# A nanobody against a Streptomyces SCP2 domain

Let's begin with a proline. It sits in a helix of our target, an SCP2 sterol-binding domain-containing protein from Streptomyces, and presents a small, rigid, nonpolar ring between two aspartates. Nearby lie another helix and a short strand.

Here is the target, possibly one domain of a longer protein: MTDVDTGYARLATLIRATPDSGLNAALAAGPGGLDTALDTVFAHMASLVDPDRVKGEKGVFQYEITTDEGVKSRWLRVENDTCVAGRGTDDGADITIGIRLADLARLATGQLSGQRAFVTGRMKLKGNAMFGLKLGQWFRRD

And here is the starting nanobody: DVQLQASGGGSVQAGGSLRLSCVASQNDVNFQYMGWYRQVPGSQRERVALINSIRTYYAGSVEGRFTISRDNAKNSIYLQMNNLKPEDSAVYYCRALNYDDYWGQGTQVTVSS

Predicted structure:
Amino acid sequence: MTDVDTGYARLATLIRATPDSGLNAALAAGPGGLDTALDTVFAHMASLVDPDRVKGEKGVFQYEITTDEGVKSRWLRVENDTCVAGRGTDDGADITIGIRLADLARLATGQLSGQRAFVTGRMKLKGNAMFGLKLGQWFRRD
Amino acid sequence: DVQLQASGGGSVQAGGSLRLSCVASQNDVNFQYMGWYRQVPGSQRERVALINSIRTYYAGSVEGRFTISRDNAKNSIYLQMNNLKPEDSAVYYCRALNYDDYWGQGTQVTVSS
Repeated sequence: MTDVDTGYARLATLIRATPDSGLNAALAAGPGGLDTALDTVFAHMASLVDPDRVKGEKGVFQYEITTDEGVKSRWLRVENDTCVAGRGTDDGADITIGIRLADLARLATGQLSGQRAFVTGRMKLKGNAMFGLKLGQWFRRD
Repeated sequence: DVQLQASGGGSVQAGGSLRLSCVASQNDVNFQYMGWYRQVPGSQRERVALINSIRTYYAGSVEGRFTISRDNAKNSIYLQMNNLKPEDSAVYYCRALNYDDYWGQGTQVTVSS
């Protein structure tokens, strides 16, 4: 049994302690490599959804993450009051978000706001722009 | 395939307590969310409580009276329902979610005044 919340706490500590230039190597060095680290990050991001704000809503956010191992594909699917994360490409994605691994890591830990990432060109958005706004509306930061 | 078995319903007087249990048929499946919903005839199924890896969520009408908990080793959740009111009478359904969305058969809770 794996406790995703416990794994994220360790990753968040590592991310906060690691400069951007070292994040690819640091995350790849952990148990299960970069793919497991990304699974943990995306499960945490999915858990931040506010069930009250997504009641009756549907949407798929596709992420294409630039890493030293190549581009990694992940998605967040909002449906039925919740959000689930998964690997690969969802053909039904409403919006696709291109982002570097370091910037994704800073977004996940709250060190970088989504608005700042967008206005500084760290997030490249393709698809339905209304869903870009929904990222800020549907997900709670702690 | 995963099957959810809900139990613990029954009849109680107002002010009483009940504890609902829900067990998933496979212990090695990791669900992102588990929770309880309820439905009275003629109404939509409403969310009562949800739990994920970092927090719990409650409907306003049950907050302070109901407590959801999760036992990951048994792939089970529980709903402790205290200070029950007649308006809590409903069929209670458990839910578990990963890539797939699973629902239990429901268990009847009846609170008499």

Numbering runs sequentially along each chain, without an antibody scheme. Every structure is computed, and every effect on binding is a judgement drawn from a structure predictor's assessment of the interface, with nothing measured.

Our proline is target Pro51. The nanobody's CDR2 covers it and the helix around target Ser47, while CDR1 and CDR3 reach the strand from target Thr82 to Ala85. Each design is built from, and compared with, the best so far, which we call the incumbent. Mutated residues always belong to the binder.

## Y57S

In CDR2, Tyr57 rests on target Pro51 and hydrogen-bonds to the backbone of target Val49. With serine here, predicted affinity rises sharply, and we have a new incumbent.

Ser57 keeps only the proline contact. Binder Tyr37 gains a hydrogen bond to target Asp81, binder Arg47 trades its salt bridge with that aspartate for packing, and binder Gln32 leaves target Val84 and Ala85. Removing the ring may let the nanobody settle differently.

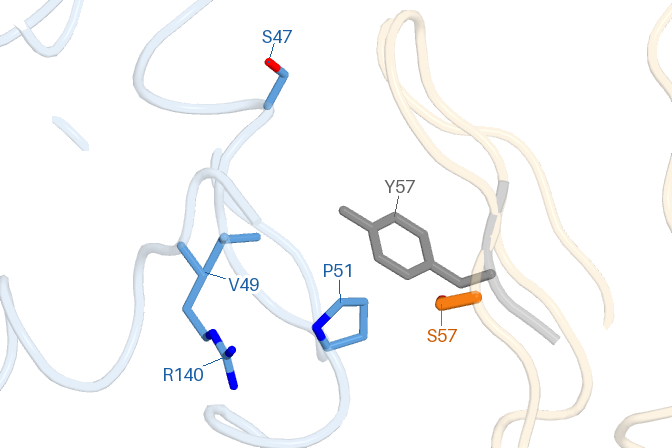
Y57S beside target Val49 and Pro51, with the old side chain gray, the new one orange and target residues blue. The close-ups each come from a single predicted structure, whose polar contacts are dashed; the text goes by what most predictions agree on, which may be fewer bonds.

## N30L/Y33W/R95M

In CDR1, Asn30 has no steady partner, while Tyr33 touches target Thr82 and hydrogen-bonds to the backbone of target Ala46. Arg95, in CDR3, bonds to the backbone of target Asn80. Replacing all three brings a large predicted loss, so the incumbent stays.

Trp33 spreads over target Ser47, Val49, Pro51 and Thr82 and bonds to the Cys83 backbone, but Leu30 and Met95 find no steady partner, and binder Tyr37 releases target Asp81. Losing arginine's hydrogen-bond donors may matter, though we cannot separate the mutations.

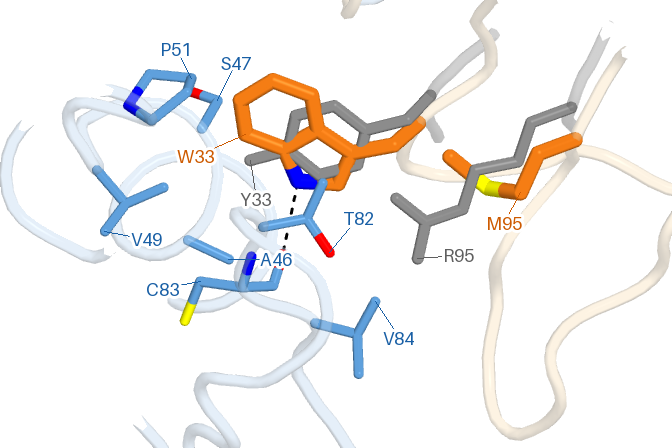
Y33W and R95M with target Ala46, Ser47, Pro51 and Thr82.

## I54V/L97Y/D100K

Ile54 in CDR2 lies against target Ser47 and Leu48. In CDR3, Leu97 covers target Thr82 and Val84, and Asp100 has no lasting contact. The modelled interaction gets far weaker, and the design is dropped.

No reliable pose emerges, so this design alone cannot tell us which mutation is responsible.

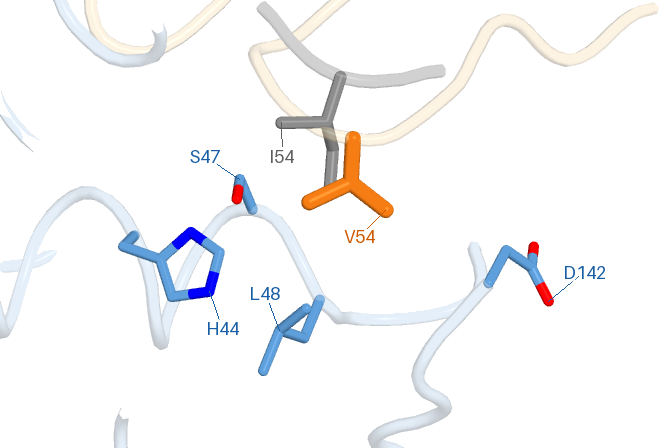
I54V near target His44, Ser47 and Leu48.

## L97Y

Now we change only Leu97, the residue over target Thr82 and Val84. Predicted affinity falls steeply, and leucine stays.

Again the nanobody cannot be placed with confidence. A long, rigid ring may fit this strand poorly, and this mutation could by itself account for the previous result.

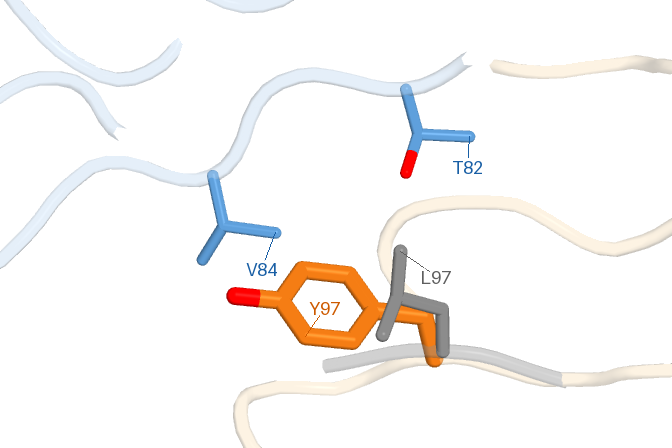
L97Y, overlaid on the incumbent's pose, with target Thr82 and Val84.

## Q32Y

Gln32 in CDR1 hydrogen-bonds to the backbone of target Cys83. Tyrosine is predicted to diminish binding greatly, and is not kept.

There is no trustworthy pose to inspect. Perhaps a slender, flexible amide reaches the strand's backbone more easily than a ring can.

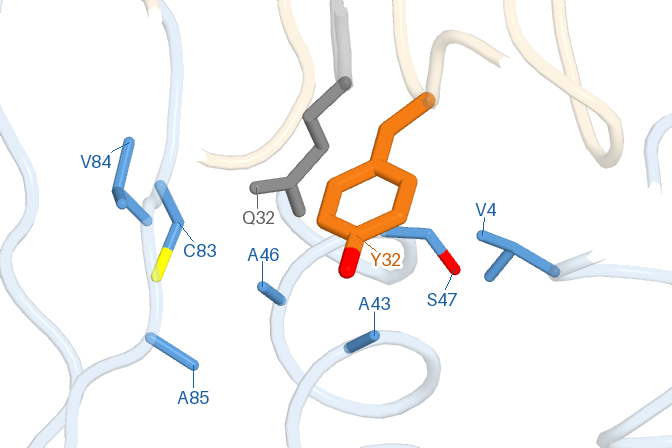
Q32Y among target Ala46, Cys83, Val84 and Ala85.

## Y33D/I54V/T56I

Tyr33 touches target Thr82 and the Ala46 backbone, Ile54 lies on target Ser47 and Leu48, and Thr56 in CDR2 has no steady contact. Together, these mutations are predicted to boost binding substantially, and all three enter the incumbent.

Asp33 retains just the threonine contact, Val54 keeps both partners, and Ile56 still has none. Two binder arginines gain hydrogen bonds: Arg55 to the backbone of target Val49, and Arg95 to target Thr82. Smaller side chains may allow a closer approach, but no single mutation can claim the credit.

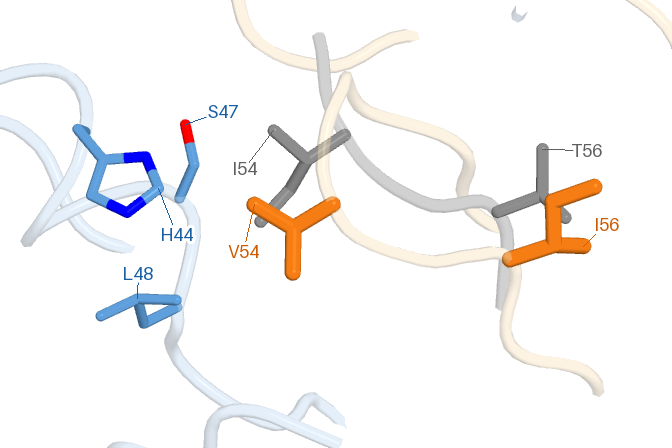
I54V and T56I near target His44, Ser47 and Leu48.

## Q32R/S57T/Y99E

Gln32 bonds to the target's Cys83 backbone, Ser57 touches target Pro51, and Tyr99 in CDR3 leans on target Trp75. The result is a heavy predicted loss, leaving the incumbent in place.

Arg32 keeps the backbone bond and adds target Ala46 and Ser47, and Thr57 stays on the proline. Glu99, however, only grazes target Val84, and binder Asp33 loses target Thr82. The missing aromatic contact is one plausible cause.

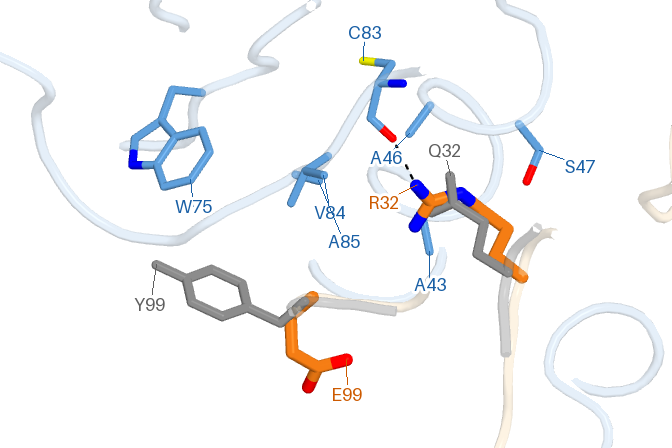
Q32R and Y99E with target Ala46, Ser47, Trp75, Cys83 and Val84.

## D33T

Asp33 sits against target Thr82. Swap in threonine and predicted affinity drops a long way, so we keep aspartate.

Thr33 hardly reaches its partner. Binder Tyr99 moves from target Trp75 to Ala85, while binder Tyr37 and Leu50 pick up contacts. A branched side chain may sit awkwardly here and disturb its neighbours.

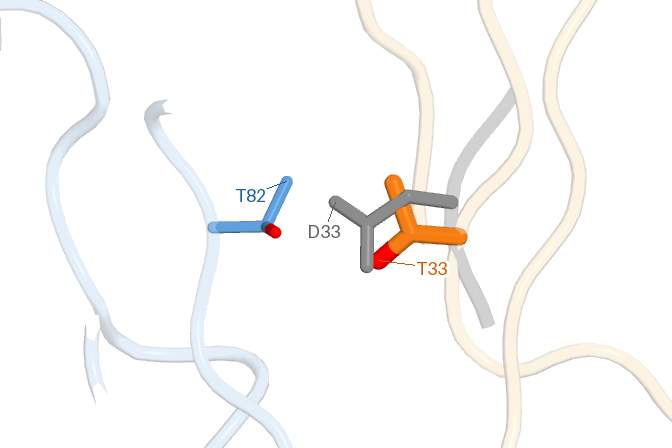
D33T beside target Thr82.

## D33K

The same aspartate on target Thr82 becomes lysine. The modelled interaction weakens dramatically, and the incumbent holds.

No dependable pose is found. Length or positive charge could be responsible, although the threonine result suggests that avoiding both is not enough.

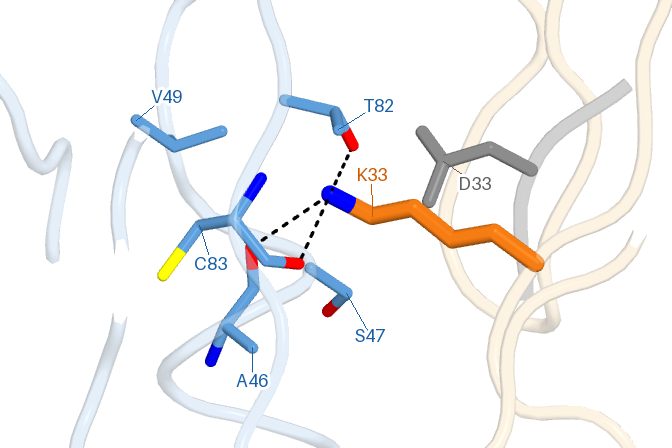
D33K with target Ala46, Ser47, Thr82 and Cys83.

## L50H/N52D/S53G

Along CDR2, Leu50 packs against target Pro51, Asn52 touches target Ser47 and bonds to its backbone, and Ser53 brushes target Met1, Asp5 and Ser47. This trio is predicted to diminish binding severely, and is discarded.

The predictor settles on no convincing arrangement. Histidine adds polarity, aspartate lacks asparagine's side-chain donor, and glycine can loosen a loop, so any of them could contribute.

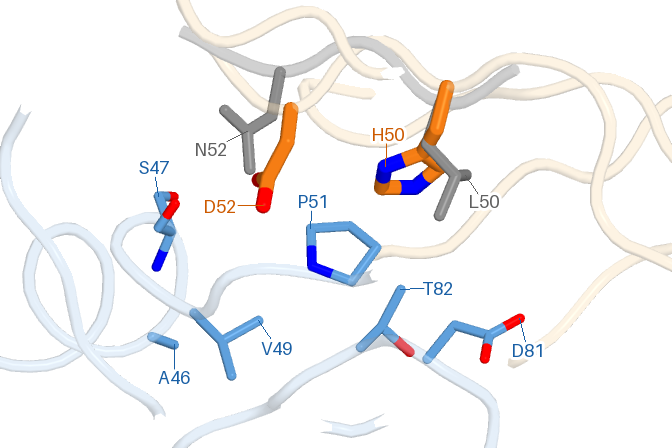
L50H and N52D, overlaid on the incumbent's pose, with target Ser47, Pro51 and Thr82.

## S53I

Ser53 makes only glancing contact with target Met1, Asp5 and Ser47. With isoleucine, predicted affinity plunges, and serine remains.

The pose becomes uncertain. A lightly touching residue is not necessarily free to change: this partly polar spot may suit a small hydroxyl side chain, or the loop's shape may depend on it.

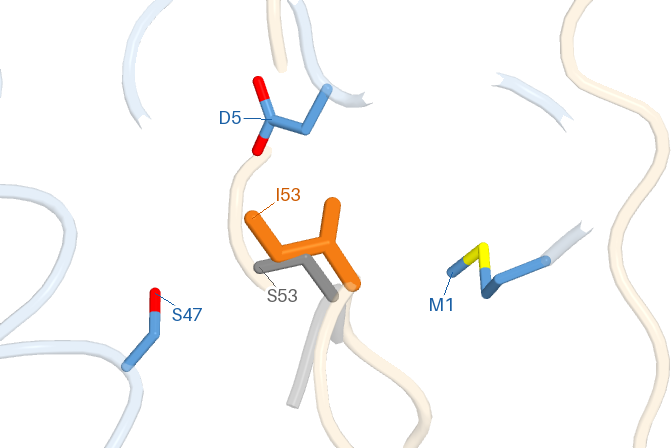
S53I, overlaid on the incumbent's pose, with target Met1, Asp5 and Ser47.

## Y99E

Tyr99, resting on target Trp75, becomes glutamate with no other change. We see a large predicted loss and keep the tyrosine.

No credible pose results. A carboxylate is probably a poor substitute for a ring against tryptophan, which could also explain the earlier design containing Y99E.

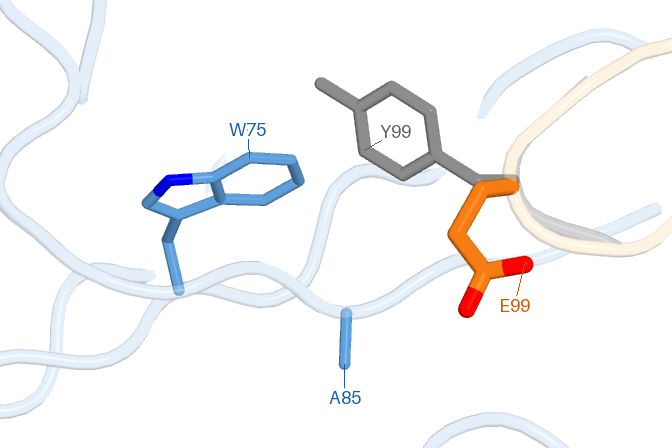
Y99E, overlaid on the incumbent's pose, with target Trp75 and Ala85.

## D101E

Asp101 in CDR3 just skims target Asn80. Lengthening it by one carbon makes the modelled interaction much weaker, so the incumbent stands.

Glu101 skims the same residue, binder Tyr37 gains a bond to the target's Asn80 backbone, and binder Leu50 gains target Thr82. These contacts do not explain the loss.

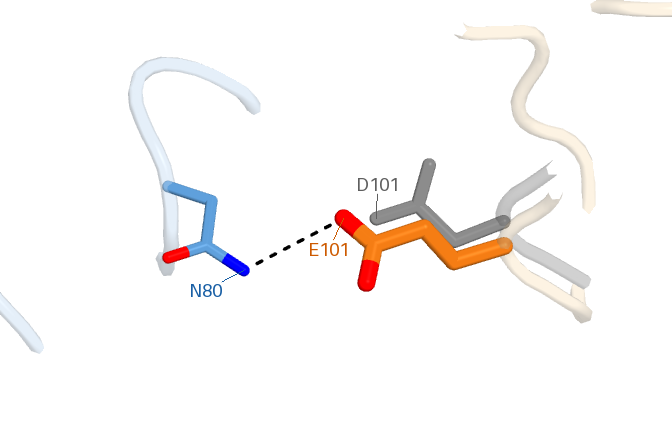
D101E beside target Asn80.

## L97Y in the current background

Leu97 still covers target Thr82 and Val84, but the incumbent now carries Y33D/I54V/T56I. Here tyrosine gives a clear predicted loss, though a milder one than before, and is not retained.

The pose shifts. Tyr97 keeps target Val84 and bonds to the Ala85 backbone, but leaves Thr82. Binder Gln32 also moves to target Ala85, and binder Tyr37 and Arg95 lose their bonds to target Asp81 and Asn80. The ring seems to fit only at the expense of other contacts.

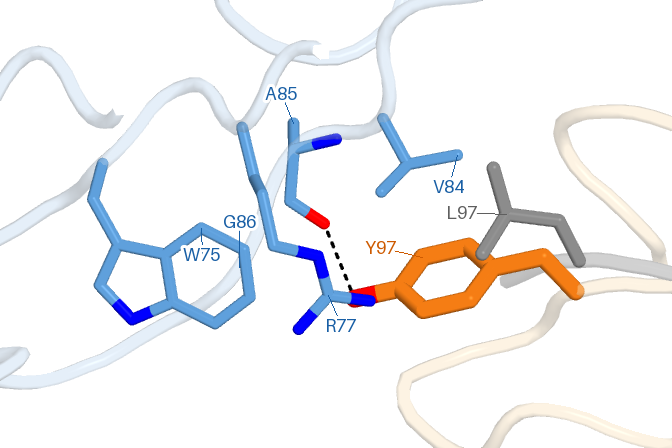
L97Y, with the incumbent overlaid on this design's pose, near target Trp75, Val84 and Ala85.

## L50N

Leu50, one of the residues on target Pro51, becomes asparagine. Predicted affinity falls a great deal, and leucine is kept.

Asn50 scarcely meets the proline. Binder Gln32 moves from target Cys83 to Val84 and Ala85, and binder Asp33 and Tyr37 lose target Thr82 and Asp81. A new bond from binder Ser53 to target Ser47 does not compensate. The proline's nonpolar ring probably needs a nonpolar partner here.

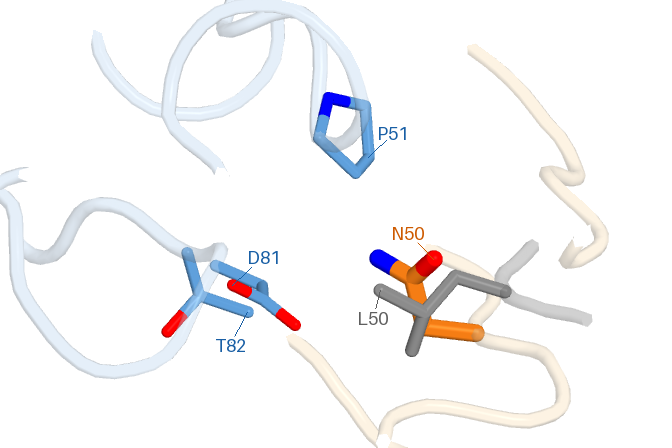
L50N with target Pro51, Asp81 and Thr82.

## V54I/S57F/L97A

Val54 lies on target Ser47 and Leu48, Ser57 on Pro51, and Leu97 on Thr82 and Val84. The combination is predicted to diminish binding strongly, and the incumbent is unchanged.

Ile54 and Phe57 keep the same partners, but Ala97 only grazes target Val84. Despite some new contacts elsewhere, binder Gln32 and Tyr37 lose their bonds to target Cys83 and Asp81. Restored bulk in CDR2 or a gap over the strand could each be the cause.

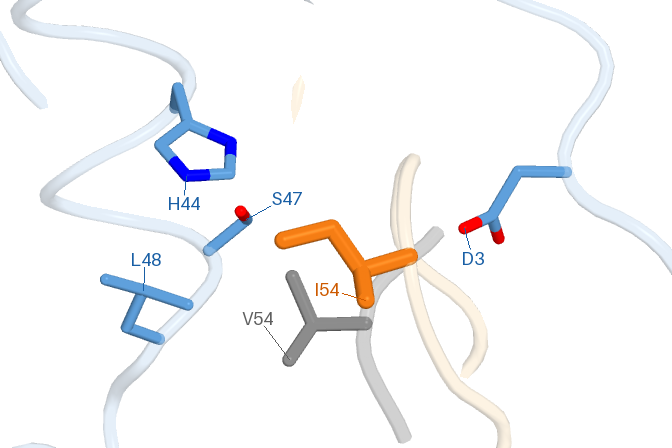
V54I near target His44, Ser47 and Leu48.

## Q32Y/L97I/Y99M

Gln32 bonds to the target's Cys83 backbone, Leu97 covers target Thr82 and Val84, and Tyr99 meets target Trp75. Changing all three makes the modelled interaction far weaker, and none is carried forward.

No firm pose appears. Q32Y alone did likewise in an earlier background, so we learn little about Ile97 or Met99.

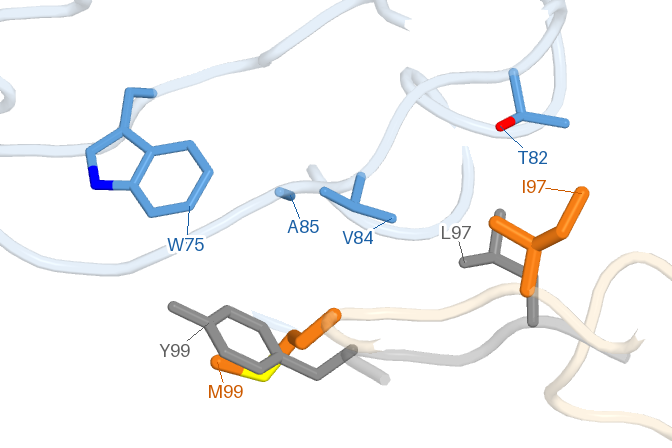
L97I and Y99M, overlaid on the incumbent's pose, with target Trp75, Thr82 and Val84.

## R55L

Arg55 in CDR2 hydrogen-bonds to the backbones of target Leu48, Val49 and Arg140. Leucine brings a major predicted loss, and arginine stays.

The nanobody has no well-defined placement. Arginine can donate to several carbonyls at once and leucine's side chain to none, so an anchor has probably been removed.

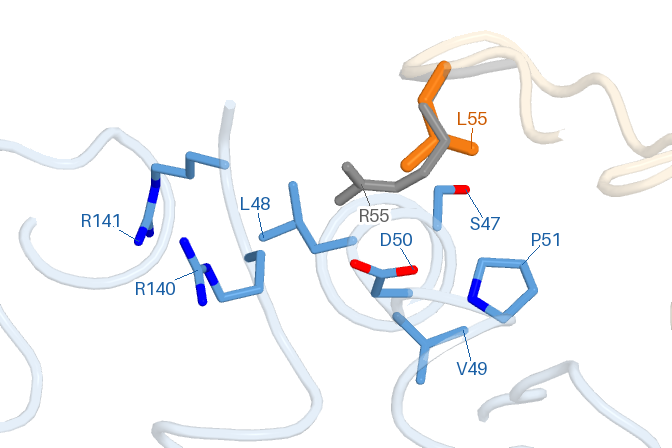
R55L, overlaid on the incumbent's pose, with target Leu48, Val49 and Arg140.

## The best design: Y33D/I54V/T56I/Y57S

The overall best has a confidently modelled interface and far higher predicted affinity than the start.

Its sequence is: DVQLQASGGGSVQAGGSLRLSCVASQNDVNFQDMGWYRQVPGSQRERVALINSVRISYAGSVEGRFTISRDNAKNSIYLQMNNLKPEDSAVYYCRALNYDDYWGQGTQVTVSS

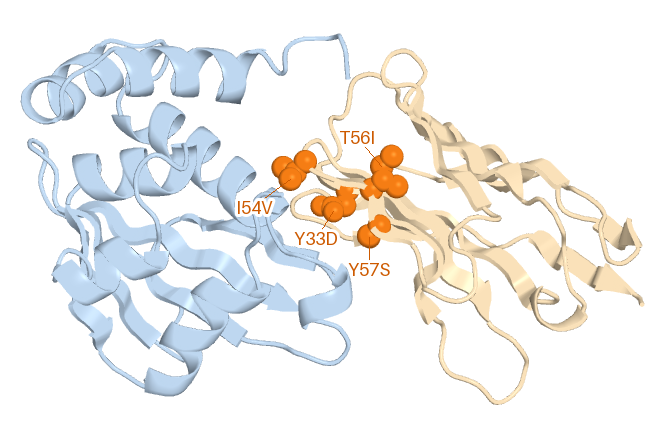
The whole final complex, target pale blue and binder pale orange, with side chains that differ from the start as orange spheres.

## What this target wants

Around target Pro51, the predictions favor nonpolar leucine at binder position 50 and small serine at 57, with framework Arg47 touching the proline and forming a salt bridge to target Asp52. Over target Ser47 and Leu48, the favored design places Asn52 and Val54, though neither is tested alone, and keeps Ser53 small.

Along the target's strand, the predictions favor leucine at 97 over Thr82 and Val84, aspartate at 33 against Thr82, and aromatic Tyr99 on Trp75.

Hydrogen bonds, many of them to backbone, tie these patches together. Binder Arg55 reaches target Leu48, Val49 and Arg140; binder Gln32 reaches target Cys83; binder Arg95 reaches target Asn80 and Thr82; and binder Tyr37 reaches target Asp81.

The predictions argue against tyrosine at 32, 57 or 97, threonine or lysine at 33, asparagine at 50, isoleucine at 53, leucine at 55, and glutamate at 99 or 101. Overall, they favor a compact face that preserves these hydrogen bonds, and they often penalize a design even when it gains new contacts.